A nanobody against the SMI1-KNR4 cell-wall protein of Flexibacter flexilis

Our starting design is a nanobody of 112 residues, set against a helical stretch and nearby loops of the SMI1-KNR4 cell-wall protein from Flexibacter flexilis, or possibly one domain of it. All structures and effects here are predictions, and none comes from a binding measurement.

The target reads: MSLQGDPLSVNDIEKAEEQLGRQIPDEYKAFLLQFNGGHPEPCNFVRPMHDTAIDSVSLFYGLFLKYSYNLIGIYNEYAMRMPTEFLPIASVGGCQICICTDGENIGKLYFWDSDEENPDEEQPCYDNIYLLSDSFTAFINSLS

The starting nanobody reads: EVQLVESGGGLVQAGGSLRLSCVASGITRKYPSMAWYRQPPGNERDWVATINRYGTKYADSVKGRFTVSRDNAKNTLYLQMNSLEPEDTATYYCWDVDARIWGQGTLVTVSS

Folding the sequences together gives this model.
């Protein structure tokens, strides 16, 4: 893990949760406390809708990072473009890896495909969102 | 290639108003997702507002005082800043969220 942010306290996490309006799932919270974002090595994964399609994590976001890598900043930049339970946590080119923060699927990871975003829809929908992993830890361990 | 140019910054007294402009070139998307950031002296860039096809969102520190809008025919993004406070002193940048391109910034100084 490279390009990590500065170490975080539990109080930093609590402040971020206040800004998000919901709790950060436990496994992802532990990752933030340990690394505070960064570039993983290895970084490759299989896109969930294509068994042979390989993509790469560009960067996991962190707290108090510069604007384009800041978790809260990215959440605000993508405001209203995806259903509200999803929190972007990593960039994949122009796409996002998100973690579910509300409802029955808390802690699961999803791939949000910007290329499938429908410019004619009046509201964000689930048509460009695919289950990527059942948990944050499972996803990290699957990187190759 | 997307290029962004901000203008309209300057010196203003507390309580005053300014309107910033961001003129974009090279955008072919019908409803680009855009944001305003600001960088106070000696600090990092902070998010101010987002505008996309679904609506607008504002940082709590500027809600009710700042309004973002755009003129798609002119490819221009605006930030109307009212009731300015000294804490609003910063270089203001527009940001194309999807192209990940910054403008050069425009300085706003709010004096007490």
């Amino acid at each position: 893990m490279s390009l990590q942010g500065d170490p975080l306290s539990v109080n930093d996490i609590e402040k971020a949760e206040e800004q998000l309006g919901r709790q950060i799932p436990d496994e992802y919270k532990a990752f933030l406390l340990q690394f505070n974002g960064g570039h993983p090595e290895p970084c490759n994964f299989v896109r969930p809708m294509h068994d042979t399609a390989i993509d790469s994590v560009s960067l996991f976001y962190g707290l108090f990072l510069k604007y384009s890598y800041n978790l809260i900043g990215i959440y605000n930049e993508y405001a209203m473009r995806m259903p509200t339970e999803f929190l972007p946590i990593a960039s994949v080119g122009g796409c996002q890896i998100c973690i579910c923060t509300d409802g029955e699927n808390i802690g699961k990871l999803y791939f949000w495909d910007s290329d499938e975003e429908n410019p004619d829809e009046e509201q964000p929908c689930y048509d460009n969102i695919y289950l990527l992993s059942d948990s944050f830890t499972a996803f990290i361990n699957s990187l190759s | 290639e997307v290029q962004l140019v901000e203008s309209g910054g300057g010196l203003v007294q507390a309580g005053g108003s300014l309107r910033l402009s961001c003129v974009a070139s090279g955008i072919t998307r019908k409803y680009p997702s855009m944001a305003w950031y600001r960088q106070p002296p000696g600090n990092e860039r902070d998010w101010v507002a987002t505008i996309n096809r679904y609506g607008t969102k504002y940082a709590d520190s500027v809600k009710g005082r700042f309004t973002v809008s755009r003129d798609n025919a002119k490819n221009t993004l605006y930030l109307q800043m009212n009731s300015l406070e000294p804490e609003d002193t910063a270089t203001y940048y527009c940001w194309d969220v999807d192209a990940r391109i910054w403008g050069q910034g425009t300085l706003v100084t709010v004096s007490s």

Numbering runs sequentially along each chain, without an antibody scheme. The binder's CDR2 reaches from target N76 along the helix to the loop spanning P119 to P124. Its CDR3 meets target S68, E77 and Y78, while its framework leans on target Y67, N76 and E77. Target R81 is held between the binder's S33 and D98. This design is our first baseline, the best so far, on which each variant is built and against which it is judged.

We begin in CDR2 with Y54→M/G55→P. The tyrosine nestles among target M80, R81, E122, Q123 and P124, and the glycine grazes M80. Following these swaps, predicted binding is sharply reduced. The variant has no dependable placement on the target. Proline restricts the backbone and may distort the loop, but we cannot separate that from losing the ring.

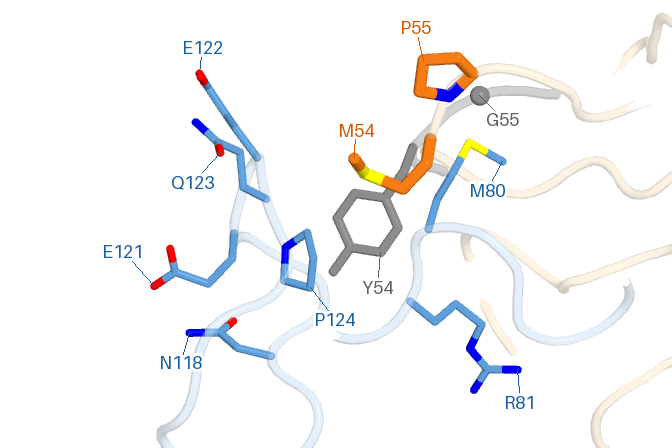
Y54→M/G55→P is overlaid on the baseline pose near target M80, R81 and E122 to P124, with old side chains gray, new ones orange and target residues blue. Throughout, dashed lines are the polar contacts of just the one model drawn; a bond that most other predictions lack is treated as absent in the text.

Y54→F/G55→S alters the same pair, the tyrosine bridging the target's helix and loop and the glycine beside it. The computed outcome for engagement is a large loss. Again the nanobody's position is uncertain. Glycine can take backbone angles that are awkward for other residues, so even serine might strain this turn.

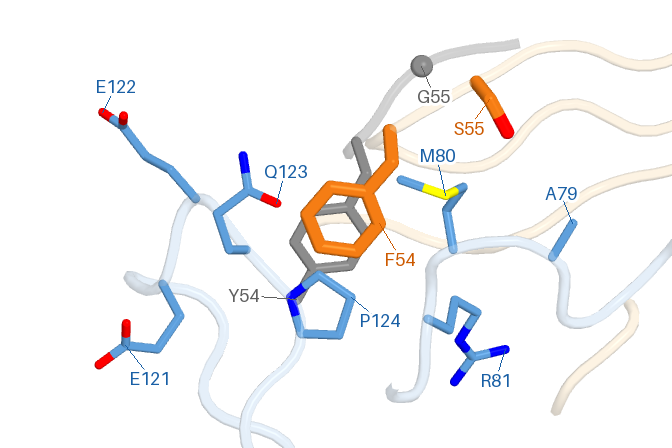
Y54→F/G55→S is shown near target M80, R81 and E122 to P124.

Next comes T56→N/K57→R. The threonine only brushes target M80, while the lysine hydrogen-bonds to target N76 and rests on A79. Modeling suggests that the binder loses much of its affinity. Yet both new residues keep those contacts, and the one recognizable loss is remote, between binder Y37 and target Y67. The contacts do little to explain so large a drop.

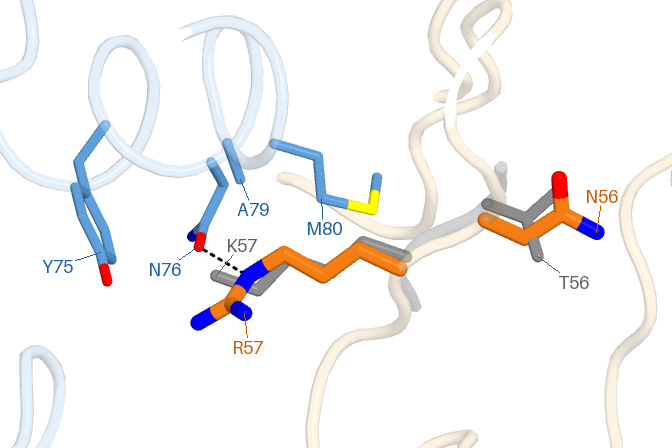
T56→N/K57→R is shown beside target N76, A79 and M80.

Now consider N52→D/K57→R. The asparagine hydrogen-bonds to the backbone of target A79, and the lysine again meets N76 and A79. With these swaps, predicted binding is enhanced. D52 gives up that hydrogen bond and lies against target M80. R57 keeps the lysine's contacts and also reaches M80, as does binder T50, although binder Y37 no longer packs against target E77.

Fuller burial of the methionine's nonpolar side chain is a plausible reason. Arginine also appeared in the previous variant, so we cannot credit it alone. Both swaps enter the baseline.

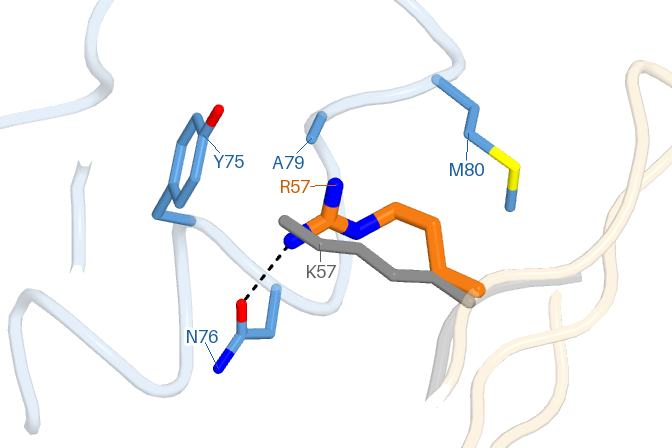
K57→R is shown with target N76, A79 and M80.

D52→E/R57→S revisits those positions, where both residues touch target M80 and the arginine also holds N76 and A79. For engagement of the target, the predicted result is a severe loss. No reliable complex emerges. Serine is probably too short to span those residues, and the longer glutamate may crowd the helix.

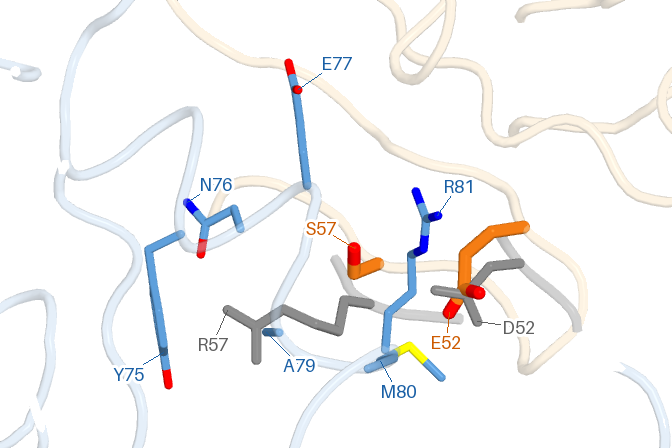
D52→E/R57→S is shown along target N76, A79, M80 and R81.

Y31→F/Y54→F removes a hydroxyl from each of two tyrosines, one resting on target P119 and the other on M80, R81 and E122 to P124. Modeling suggests that affinity falls steeply. F31 makes no lasting contact, F54 misses target P124, and binder T50 loses its hold on target N76, E77 and M80. Binder R53 finds a salt bridge with target E117 but also approaches the like charge of R81. Although binder Y37 regains its packing with target E77, CDR2 seems to sit less snugly.

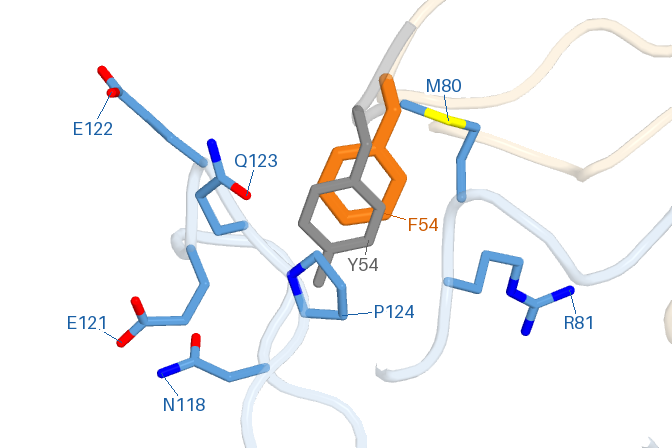
Y54→F is shown among target M80, R81 and E122 to P124.

Y54→F/T56→A pairs the same change at the bridging tyrosine with trimming the threonine that skims target M80. Following these swaps, computed binding is greatly reduced. A56 has no steady partner, and the earlier pattern returns: F54 misses target P124, binder T50 disengages, and binder R53 nears both E117 and R81 of the target. Phenylalanine, the shared swap, is the likely cause, though it is never tested alone.

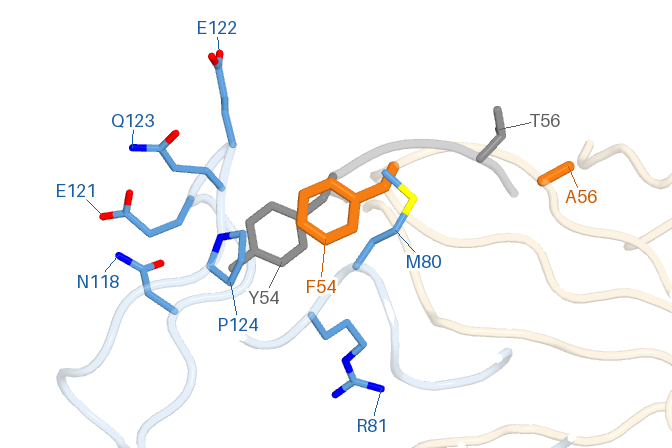
Y54→F/T56→A is shown near target M80, R81 and E122 to P124.

In Y54→H/T56→S, that tyrosine and the threonine at the edge of target M80 both become smaller and stay polar. The modeled outcome is a heavy loss of engagement. There is no trustworthy pose to inspect. Histidine may be a poor partner for methionine and proline, but the serine could contribute too.

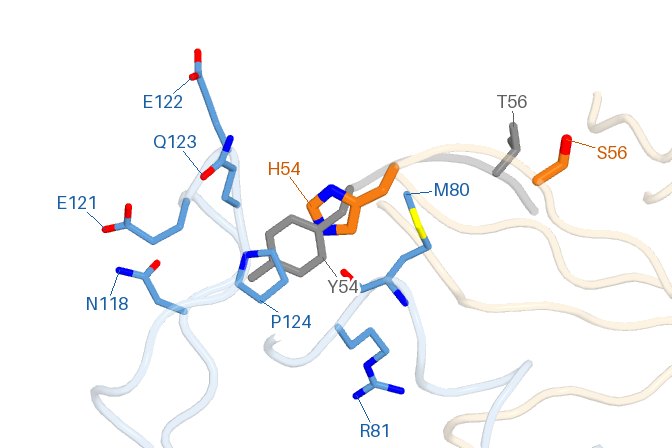
Y54→H/T56→S is shown near target M80, R81 and E122 to P124.

Y31→H/R57→H replaces the tyrosine on target P119 and the arginine along target N76, A79 and M80. Modeling suggests that the binder loses affinity. H31 keeps no regular contact. H57 still touches N76 and M80, but lacks the hydrogen bond and the contact with A79. Its shorter reach may matter, as may the vacated proline.

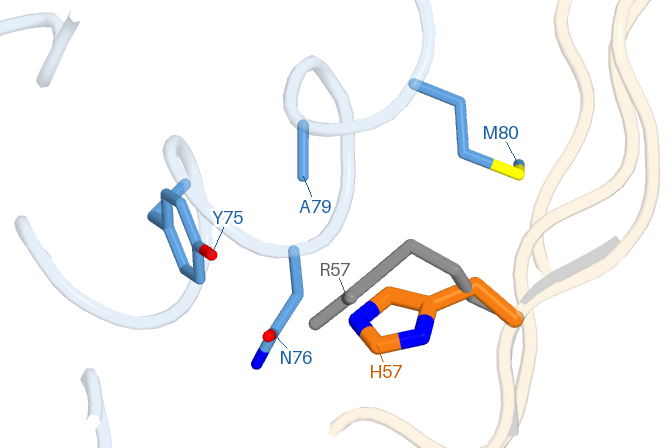
R57→H is shown beside target N76, A79 and M80.

S33→N/R100→H changes both CDR1 and CDR3. The serine hydrogen-bonds to target R81, and the arginine to the backbone of target S68, each also lying against its partner. After these swaps, predicted binding is much reduced. The binder is not placed with any certainty. Asparagine may be too bulky beside R81, or histidine too short to reach S68.

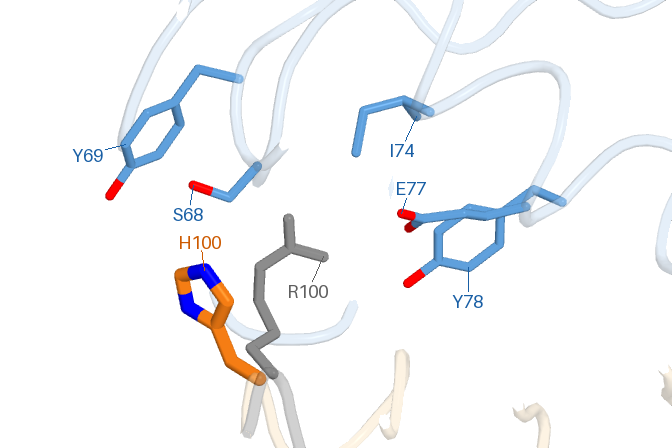
R100→H is overlaid on the baseline pose near target S68, Y69 and Y78.

D52→A/R100→A cuts back the aspartate on target M80 and the arginine bonded to target S68. The computed effect on engagement is a large loss. No convincing arrangement is found. Two polar side chains disappear together, and we cannot tell which absence matters more.

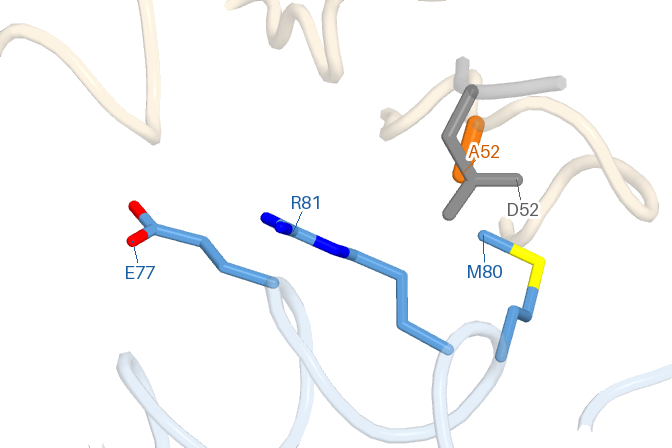
D52→A is shown near target E77, M80 and R81.

Then we have G55→M/V97→E. The glycine lies at the fringe of target M80, and the valine sits against target E77 and Y78. Modeling suggests a major drop in affinity. The pose is unresolved, but a glutamate here would put negative charge beside E77, which should be repulsive. Replacing the glycine is a second possible cost.

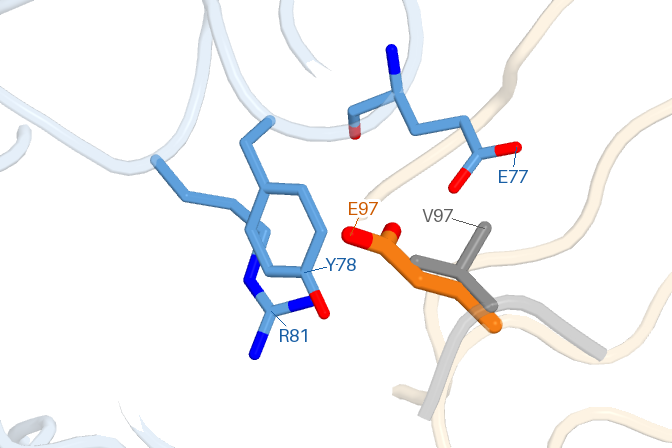
V97→E is overlaid on the baseline pose beside target E77, Y78 and R81.

R29→L/V97→I changes a CDR1 arginine with no regular target partner, along with that same valine on target E77 and Y78. Following these swaps, binding is predicted to be enhanced. I97 keeps both neighbors, L29 stays clear of the target, and binder R100 loses its hydrogen bond to target S68. Isoleucine's extra carbon may fill the space by the tyrosine more fully, though an indirect effect of leucine is possible. We carry both into the baseline.

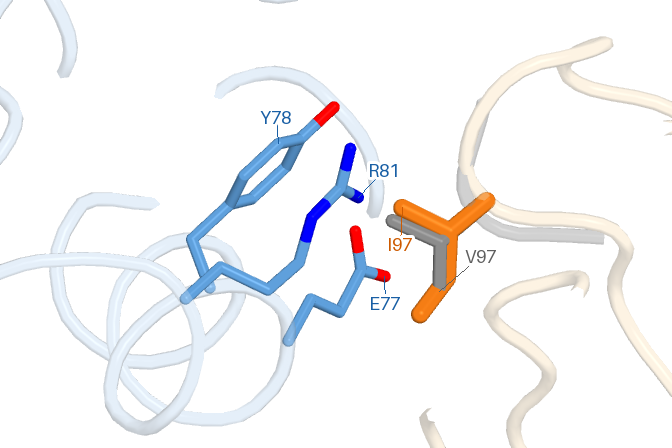
V97→I is shown against target E77, Y78 and R81.

Y54→V/A99→N takes the ring away from target M80, R81 and E122 to P124, and alters a CDR3 alanine without steady contacts. The predicted outcome for engagement is essentially no change. V54 keeps all those neighbors except R81, which binder D52 now touches, while N99 finds no lasting partner. Binder R45 meets target Y67, and binder R53 pairs with target E117.

So an aromatic ring is not indispensable, at least in this setting. Valine retains the contact with target P124 that phenylalanine loses, which may help explain the difference. The baseline stays as it is.

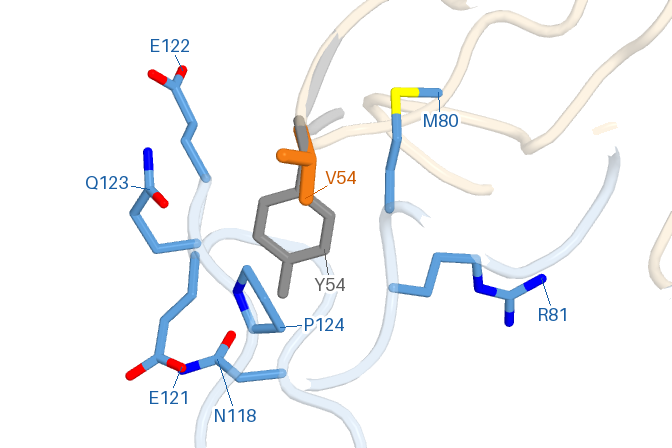
Y54→V is shown among target M80, R81 and E122 to P124.

Y31→F/D98→V changes a tyrosine that now just grazes target P119 and the aspartate that forms a salt bridge with target R81. Modeling suggests that affinity drops substantially. The variant has no credible docking position. Valine cannot balance the arginine's charge, a likely cost, although the phenylalanine may share responsibility.

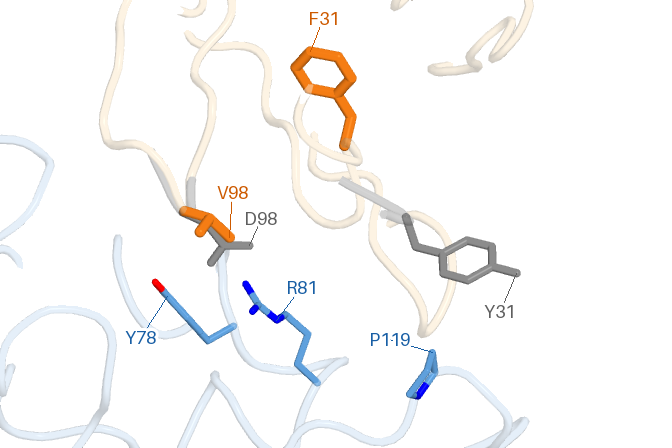
Y31→F/D98→V is overlaid on the baseline pose near target Y78, R81 and P119.

D98→L/R100→E replaces the same salt-bridging aspartate and an arginine that no longer has a steady target contact. With these swaps, predicted binding is strongly reduced. Here too the placement is unreliable. Both variants lacking the aspartate fare badly, which points to its pairing with target R81, though reversing the charge at binder position 100 could also hurt.

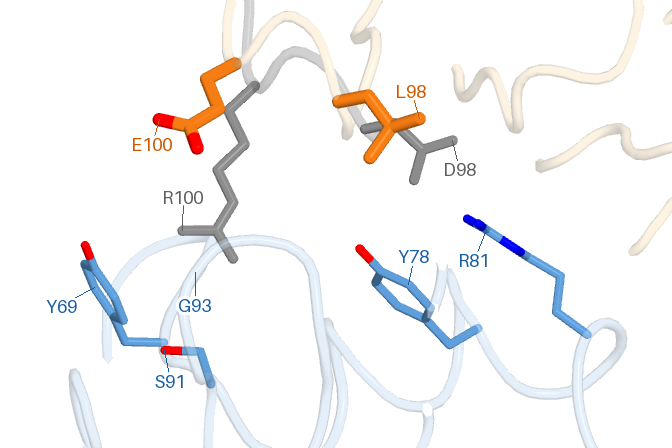
D98→L/R100→E is overlaid on the baseline pose near target Y69, Y78 and R81.

The best design overall therefore carries R29→L/N52→D/K57→R/V97→I. It is predicted to bind far better than the starting nanobody, and its interface is modeled with confidence.

Its sequence is: EVQLVESGGGLVQAGGSLRLSCVASGITLKYPSMAWYRQPPGNERDWVATIDRYGTRYADSVKGRFTVSRDNAKNTLYLQMNSLEPEDTATYYCWDIDARIWGQGTLVTVSS

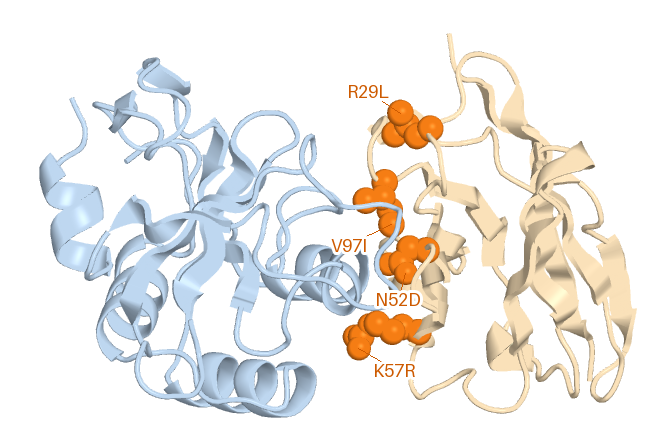
The final complex is shown with the target pale blue, the binder pale orange and the side chains that differ from the start as orange spheres.

What does this target want? The predictions favor a binder that covers the helix from N76 to R81. Target R81 is met by a negative charge at binder position 98 and a small hydrogen-bonding serine at 33. Target M80 is enclosed by binder T50, D52, Y54 and R57, with the long arginine also bonding to target N76. Position 54 favors a side chain that reaches target P124 as well: tyrosine does so, and valine appears tolerable. Position 97 favors a branched, nonpolar residue against target E77 and Y78, with isoleucine in the best design. Binder Y37 and W95 hydrogen-bond to target E77, and binder W47, R53 and W102 rest on target N76, P119 and Y67 respectively, though none of these is varied.

The predictions argue against removing the acid at binder position 98, adding one at 97, shortening 57, or putting phenylalanine, histidine or methionine at 54. They also favor keeping the binder's Y31, D52, G55, T56 and R100, even where direct contact is slight or absent. Because every variant combines two swaps, each of these preferences remains an inference.